# Mutating an antibody Fv against adhesin biosynthesis transcription regulatory protein

Target, adhesin biosynthesis transcription regulatory protein: MNYLVQGNESAARLELLLKLTKIESEDIKAALHDHLVRGFKASHAAHINNVQQQNFVRAYKKLNSIAQIVEQIKELDWAHFKKQI

Starting Fv, numbered sequentially along its heavy (H:) and light (L:) chains: VH: QVQLVESGGGVVRPGRSLRLSCAASGFTFSSYEMNWVRQAPGKGLEWVAYISYNSWQKYYRDSVKGRFTISRDDSKNTLYLQMNSLRTEDTAVYYCARMNIYDNDDGNLVMEMDVWGLGTTVTVSS VL: DIVMTQSPLSLSVTPGEPASISCRSSQSLVFGEDANLLDWYLQKPGHSPQLLIYLASERASGVPDRFSGSGSGTEYTLKISRVEAEDVGVYYCMQTKQMPITFGQGTKLEIK

Co-folded model of the target and the binder:
Amino acid sequence: MNYLVQGNESAARLELLLKLTKIESEDIKAALHDHLVRGFKASHAAHINNVQQQNFVRAYKKLNSIAQIVEQIKELDWAHFKKQI
Amino acid sequence: QVQLVESGGGVVRPGRSLRLSCAASGFTFSSYEMNWVRQAPGKGLEWVAYISYNSWQKYYRDSVKGRFTISRDDSKNTLYLQMNSLRTEDTAVYYCARMNIYDNDDGNLVMEMDVWGLGTTVTVSS
Amino acid sequence: DIVMTQSPLSLSVTPGEPASISCRSSQSLVFGEDANLLDWYLQKPGHSPQLLIYLASERASGVPDRFSGSGSGTEYTLKISRVEAEDVGVYYCMQTKQMPITFGQGTKLEIK
Repeated sequence: MNYLVQGNESAARLELLLKLTKIESEDIKAALHDHLVRGFKASHAAHINNVQQQNFVRAYKKLNSIAQIVEQIKELDWAHFKKQI
Repeated sequence: QVQLVESGGGVVRPGRSLRLSCAASGFTFSSYEMNWVRQAPGKGLEWVAYISYNSWQKYYRDSVKGRFTISRDDSKNTLYLQMNSLRTEDTAVYYCARMNIYDNDDGNLVMEMDVWGLGTTVTVSS
Repeated sequence: DIVMTQSPLSLSVTPGEPASISCRSSQSLVFGEDANLLDWYLQKPGHSPQLLIYLASERASGVPDRFSGSGSGTEYTLKISRVEAEDVGVYYCMQTKQMPITFGQGTKLEIK
């Protein structure tokens, strides 16, 4: 399931998600930004940033799994908030 | 109207430095990748350097790598090329060029230099 | 590096006649499905370069329809159906398939 959609992320949200990963390559981070924030197709974003496609796909999958966990945390926080009302 | 105007060229001896500027107007400078392209006297076009719209990516031709630094200041709508350790073979007219990178309606990647400056002349001689 | 080779390097044409310029790349310029990452630029005497054709065959804004581009893979052609005096200058092909960006050596077009 894709929690991170092409062109649908803010730069600020992507920056925070990346801090939760071990992704260190500046080229891969720039490619993820071009894909998720700027809205290029995945293969185009990888090409613009000189990233091999398979390395980009691996990084995207890792980031997407982090985004899934963030959504699970948000659901738990919302459930806690509703109990306090 | 879209415009690019280079400045900072001059005559210098080998080993010295120059900084070129490219003033942009008529478009949202911070949205575009930029290039420097040079042309030696009587010769063809030669790509020199590239900078992404947010400065996260910079690429250089091998012959200038480590000597030249491309940069941008989006608050001043200005592109820069810092040229250190200049050599006689760096003698050229230097153009800045706006690079338009986008996905077209057919889903194809376009990467084109659609706007060019007027050029500034750099002469490196003893 | 992708080497771009143009031919001819110089071309003299009678006004109203066609012209054809070839560009060959040392590697395929195809990216993705069928995108050919090849541009053509014109530098008129005393002027900076201007974009003519992108994606091998697409005319840039304001470029007359007498200019056409074709080709794929490693071989590309720029054609001018009827050369006019204002077409004088040096034509360059350029690739963005791979860093570093590289240009052909140029083809000078003159009027007889």

All structures and binding effects here are computed predictions, so experiments might show something different.

## Step 1: H:p.Leu109Phe

The H:p.Leu109Phe variant is one to drop, as it is predicted to bind worse than the starting design. H:Leu109, in CDR-H3, nestles among the target's Phe40, His44, His47 and Ile48. Phenylalanine keeps the histidines and Ile48 but loses Phe40. Elsewhere, H:Tyr59 gives up its hydrogen bond to target Asn50, while L:Phe31 picks up target Ser43.

Both side chains are hydrophobic, so the likely difference is shape: a flat, rigid ring may fit this patch less well than branched leucine. The starting design remains the parent, the best design so far and the basis for the next step.

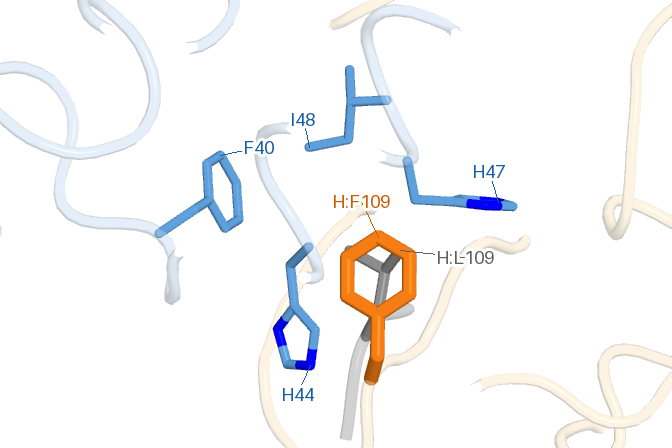
H:p.Leu109Phe, with the old side chain in gray, the new one in orange, and target Phe40, His44, His47 and Ile48 in blue. In every panel, a dashed line is a polar contact in that particular model; the text goes by what most predictions agree on, which may be fewer bonds.

## Step 2: H:p.Tyr53Thr/H:p.Asp103Gly/H:p.Leu109Gly

The binder with H:p.Tyr53Thr/H:p.Asp103Gly/H:p.Leu109Gly is predicted to fall far short of the parent and is discarded. In the parent, H:Tyr53 of CDR-H2 hydrogen-bonds to target His33 and leans on Arg38. In CDR-H3, H:Asp103 lies against target Phe40 and bonds to His44 and the Lys41 backbone, while H:Leu109 covers the adjoining patch.

The variant cannot be placed reliably on the target, so its contacts are unknown. Stripping away so much side chain plausibly costs packing and loosens CDR-H3, but no single mutation can be blamed.

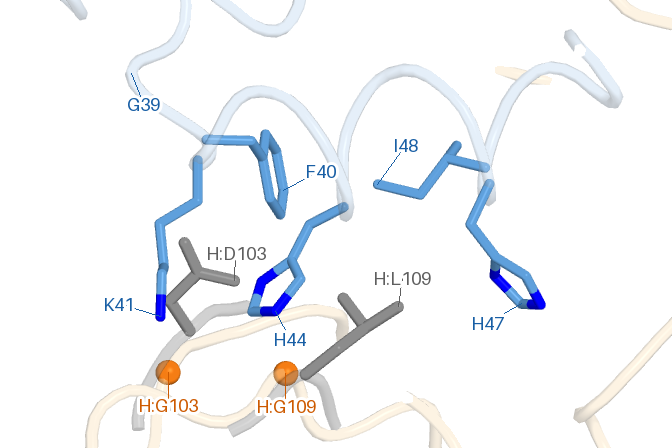
H:p.Asp103Gly/H:p.Leu109Gly laid onto the parent's pose, with target Phe40, Lys41, His44, His47 and Ile48.

## Step 3: L:p.Met99Tyr

Next comes L:p.Met99Tyr, and the predicted call is that it enhances binding. L:Met99, in CDR-L3, only grazes target Asn50. Tyrosine rests against that residue and also hydrogen-bonds to the backbone of target Ile48. L:Phe31 gains contact with target Ser43, and H:Tyr59 loses its bond to Asn50.

A stiff ring tipped with a hydroxyl offers both a packing surface and a polar anchor, which probably suits this spot better than flexible methionine. The variant becomes the parent.

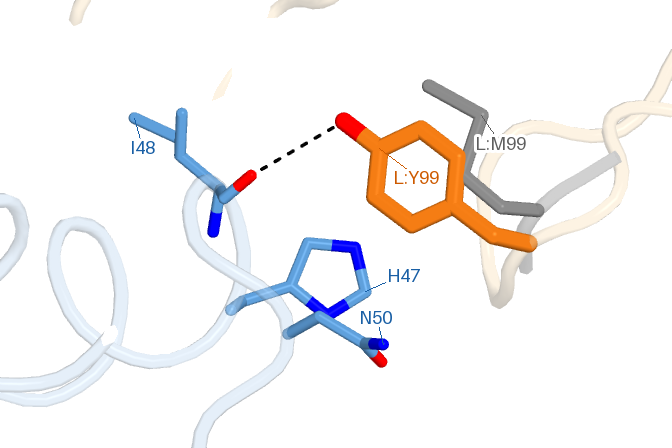
L:p.Met99Tyr with target His47, Ile48 and Asn50.

## Step 4: H:p.Ser31Lys

The change is H:p.Ser31Lys, and the modelled hold on the target is neither tighter nor looser. Serine and lysine at this CDR-H1 position both make only glancing contact with target Arg38. The added positive charge seems to stay too far from the arginine to matter. The parent keeps serine.

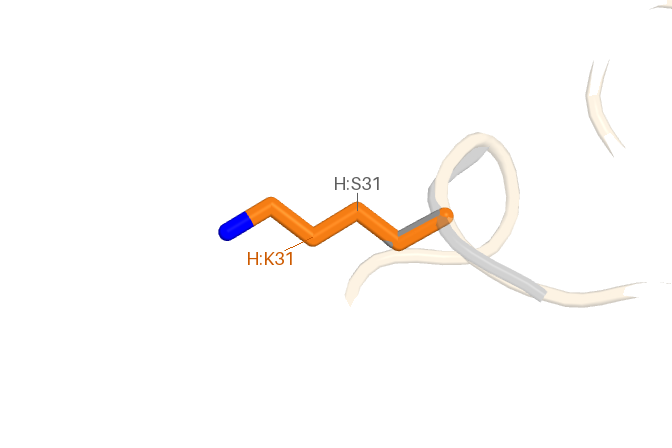
H:p.Ser31Lys, with no target residue near enough to draw.

## Step 5: L:p.Gln98Lys

Variant L:p.Gln98Lys is predicted to be affinity-preserving. This CDR-L3 residue just brushes target His47 before and after the mutation. Although it adjoins L:Tyr99, it appears to contribute little, a reminder that neighbors in a loop can have very different roles. The mutation is not carried forward.

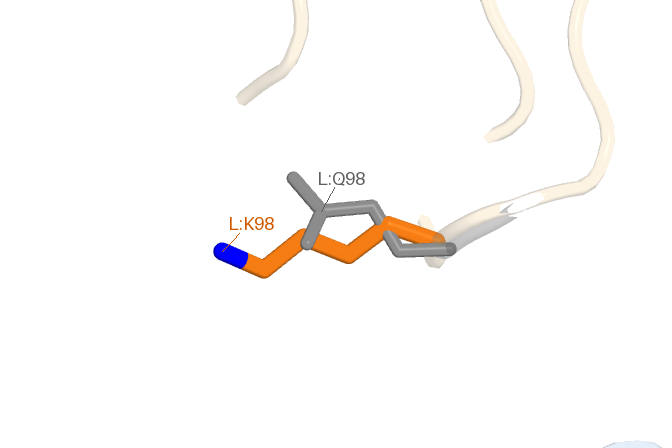
L:p.Gln98Lys, with no target residue within drawing range.

## Step 6: L:p.Phe31Tyr

Following L:p.Phe31Tyr, predicted binding is reduced. L:Phe31, in CDR-L1, lies along target Ser43, His44 and His47. Tyrosine preserves that packing and adds a hydrogen bond to the Ser43 backbone, while H:Gln57 settles against target Asp27.

These contacts do not explain the decline, and they show that an extra hydrogen bond need not be a net gain. The parent is unchanged.

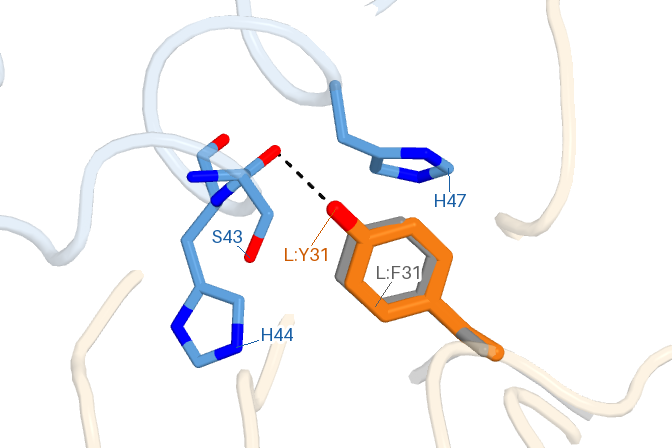
L:p.Phe31Tyr with target Ser43, His44 and His47.

## Step 7: H:p.Glu33Lys/H:p.Tyr102Arg/L:p.Phe31Tyr

The H:p.Glu33Lys/H:p.Tyr102Arg/L:p.Phe31Tyr variant is dropped, with far worse computed binding. Reversing the charge of H:Glu33 in CDR-H1 trades a salt bridge to target Arg38 for one to Asp34. H:Arg102 in CDR-H3, like the tyrosine it replaces, hardly reaches target Phe40. L:Tyr31 bonds to the target's Ser43 backbone, but its packing narrows to His44 and His47.

Farther off, H:Asp103 loses target Phe40 and Lys41, and H:Tyr59 leaves Asn50, although H:Trp56 gains Lys29 and H:Gln57 bonds to Asn49. Losing the Arg38 bridge and loosening the CDR-H3 grip may both contribute, but the mutations' shares cannot be separated.

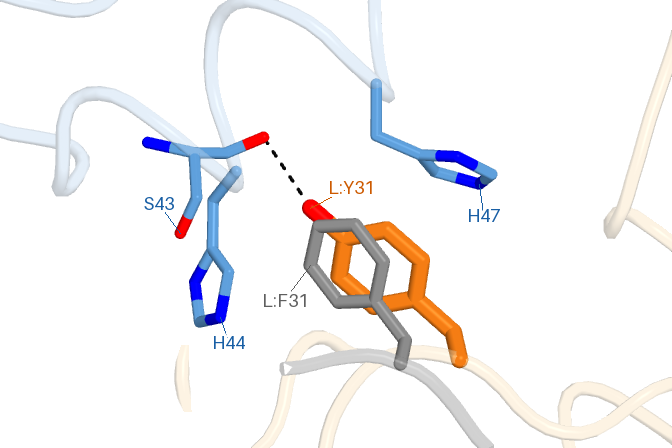
L:p.Phe31Tyr within the triple variant, with target Ser43, His44 and His47.

## Step 8: H:p.Gln57Asn

The binder with H:p.Gln57Asn is expected to underperform the parent. H:Gln57, in CDR-H2, hydrogen-bonds to target Asp27 and touches Ala30. The shorter asparagine bonds to Asp27 and Asn49 and sits against Asp27 instead of Ala30.

H:Trp56 and H:Tyr59 gain packing with target Lys29 and Asp27, respectively, but H:Asp103 loses its Lys41 backbone bond and its packing with His44. The losses may outweigh the gains. The parent retains glutamine.

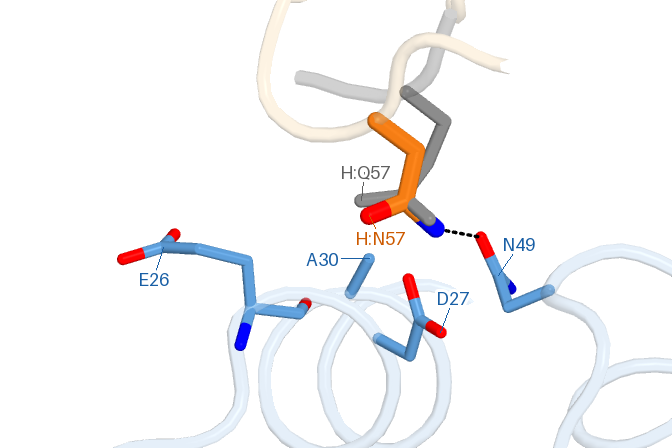
H:p.Gln57Asn with target Glu26, Asp27, Ala30 and Asn49.

## Step 9: H:p.Gly107Glu

For H:p.Gly107Glu, the predicted call is essentially no effect on binding. H:Gly107, in CDR-H3, hydrogen-bonds through its backbone to target Lys41. Glutamate lacks that bond and only skims Lys41 and His44. An acid placed near a lysine does not necessarily form a salt bridge, and none appears here. Glycine stays.

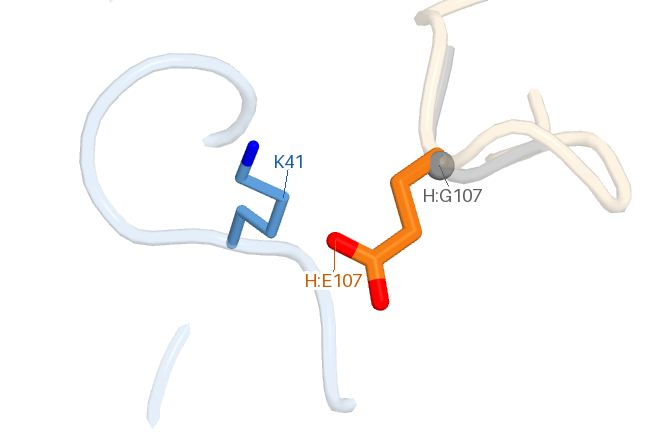
H:p.Gly107Glu with target Lys41.

## Step 10: H:p.Asp103Glu

With the change H:p.Asp103Glu, the modelled hold on the target is tighter. Both acids lie against target Phe40 and His44 and hydrogen-bond to His44 and the Lys41 backbone, so the contacts alone do not account for the gain.

Glutamate carries the same charge on a side chain one methylene longer, and may reach the same partners with less strain. It joins L:Tyr99 in the new parent.

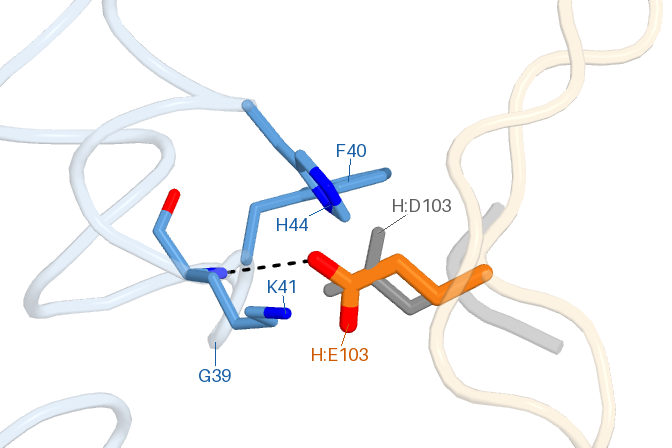
H:p.Asp103Glu with target Gly39, Phe40, Lys41 and His44.

## Step 11: H:p.Gln57Asn

On this parent, H:p.Gln57Asn is predicted to be affinity-lowering. Asparagine bonds to target Asn49 but gives up glutamine's Asp27 bond and Ala30 contact. H:Trp56 again gains target Lys29.

CDR-H3 loses nothing this time, so its disturbance in step 8 is unlikely to be the whole explanation. Both steps lose the Ala30 contact, making that a plausible shared cost. The mutation is set aside.

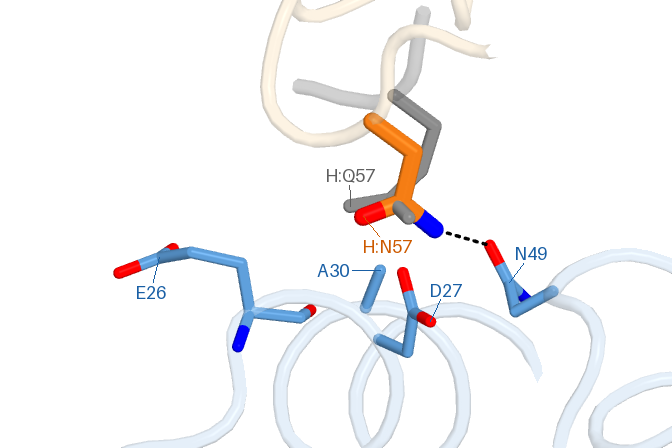
H:p.Gln57Asn beside target Glu26, Asp27, Ala30 and Asn49.

## Step 12: H:p.Ser52Arg/H:p.Gln57Asn/L:p.Phe31Tyr

Following H:p.Ser52Arg/H:p.Gln57Asn/L:p.Phe31Tyr, predicted binding is enhanced, and all three mutations enter the parent. H:Ser52, in CDR-H2, has no lasting contact with the target. Arginine reaches across to form a salt bridge with target Asp34, hydrogen-bond to His33 and the Ala30 backbone, and lie against Ala30. It also comes close to the like-charged Arg38.

H:Asn57 bonds to target Asp27 and Asn49, and L:Tyr31 adds its bond to the Ser43 backbone. H:Trp56 gains packing with target Glu15 and Lys29, and H:Tyr59 with Asp27.

The asparagine and tyrosine mutations each lower predicted binding alone. Arginine may compensate, perhaps by covering target Ala30 where asparagine does not, but it is never tested by itself, so the gain belongs to the combination.

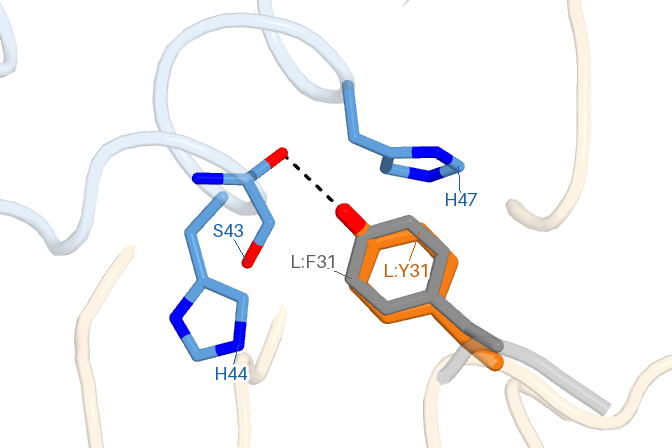
L:p.Phe31Tyr within this triple variant, beside target Ser43, His44 and His47.

## Step 13: L:p.Tyr99His

The L:p.Tyr99His variant brings no clear predicted gain or loss. Histidine still rests on target Asn50 but lacks the bond to the Ile48 backbone. This refines step 3: a ring against Asn50 may matter more than the hydroxyl's hydrogen bond. The parent keeps tyrosine.

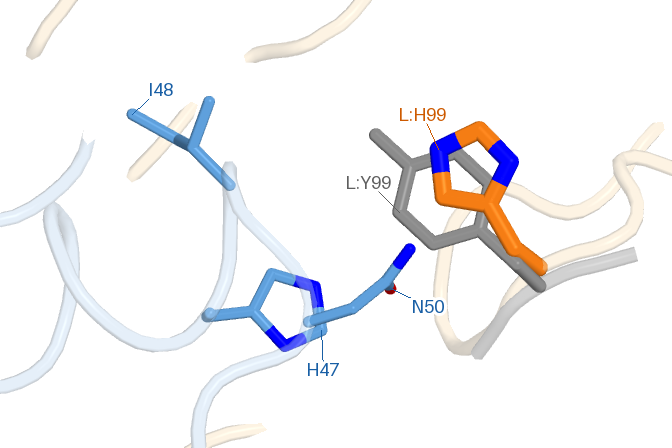
L:p.Tyr99His with target His47, Ile48 and Asn50.

## Step 14: H:p.Asn57Met

The binder with H:p.Asn57Met is predicted to underperform the parent by a wide margin. Methionine touches target Glu26, Asp27 and Ala30, but the hydrogen bonds to Asp27 and Asn49 vanish. H:Tyr59 also loses its bond and packing with target Asp27, and H:Trp56 loses Glu15.

A nonpolar side chain against carboxylates can shield them from water without offering a replacement partner, which probably makes it costly here. Asparagine stays.

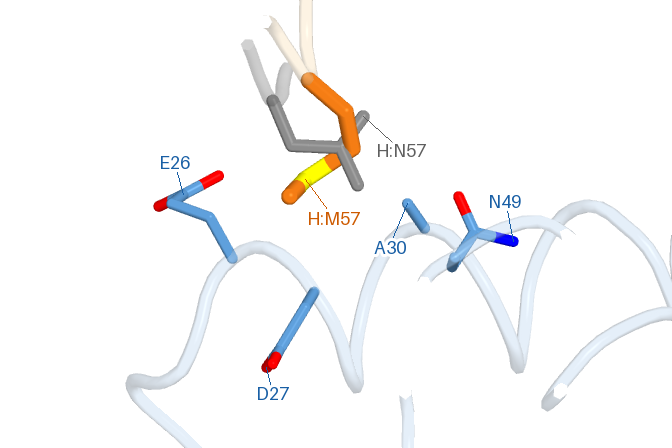
H:p.Asn57Met with target Glu26, Asp27, Ala30 and Asn49.

## Step 15: H:p.Leu109Ser

For H:p.Leu109Ser, the predicted call is reduced binding. Serine touches and hydrogen-bonds to target His44 but abandons leucine's contacts with Phe40, His47 and Ile48. L:Tyr31, L:Leu37 and H:Trp56 also lose packing with target His44, His47 and Glu15, respectively.

Taken with step 1, this suggests that the patch needs hydrophobic bulk of a particular shape, which a small polar group cannot supply. The parent keeps leucine.

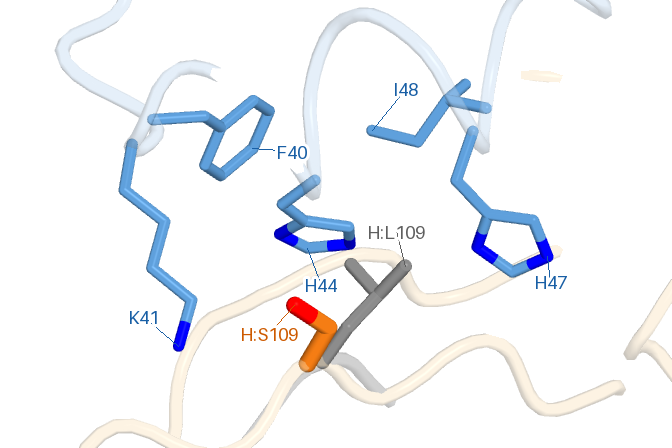
H:p.Leu109Ser with target Phe40, Lys41, His44, His47 and Ile48.

## The resulting design

The best design is the parent from step 12, carrying H:p.Ser52Arg/H:p.Gln57Asn/H:p.Asp103Glu/L:p.Phe31Tyr/L:p.Met99Tyr. It is predicted to bind far better than the starting Fv, and its interface is modelled with confidence.

Final sequence: VH: QVQLVESGGGVVRPGRSLRLSCAASGFTFSSYEMNWVRQAPGKGLEWVAYIRYNSWNKYYRDSVKGRFTISRDDSKNTLYLQMNSLRTEDTAVYYCARMNIYENDDGNLVMEMDVWGLGTTVTVSS VL: DIVMTQSPLSLSVTPGEPASISCRSSQSLVYGEDANLLDWYLQKPGHSPQLLIYLASERASGVPDRFSGSGSGTEYTLKISRVEAEDVGVYYCMQTKQYPITFGQGTKLEIK

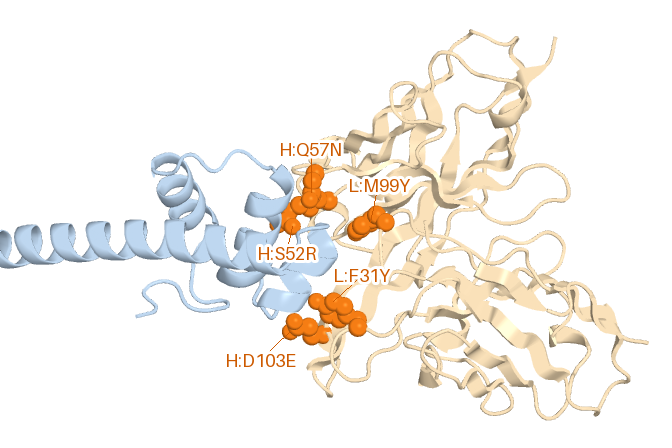
The whole final complex, with the target in pale blue, the binder in pale orange, and side chains that differ from the start as orange spheres.

## What this target wants from a binder

Around target Phe40, His44, His47 and Ile48, the predictions favor well-fitted hydrophobic packing. H:Leu109 does better than phenylalanine or serine, with H:Ile101 and H:Met111 alongside it. At the edge of this patch, H:Glu103 is preferred to aspartate for meeting target His44 and the Lys41 backbone. Against target Asn50, a ring is favored, with L:Tyr99 and histidine performing about equally.

Along the target helix from Asp27 to Arg38, the favored design pairs H:Glu33 with Arg38 and H:Arg52 with Asp34, flanked by the aromatic H:Tyr53, H:Trp56 and H:Tyr59. Target Asp27 appears to want a hydrogen-bonding amide opposite it. H:Asn57 and L:Tyr31 improve the predictions only as a set with H:Arg52, so the three are best kept together.

The predictions argue against methionine in place of H:Asn57, against trimming several contact residues at once, and against the combination that reverses the charge of H:Glu33. Adding charge at the fringe, at H:Ser31, H:Gly107 or L:Gln98, offers no predicted benefit.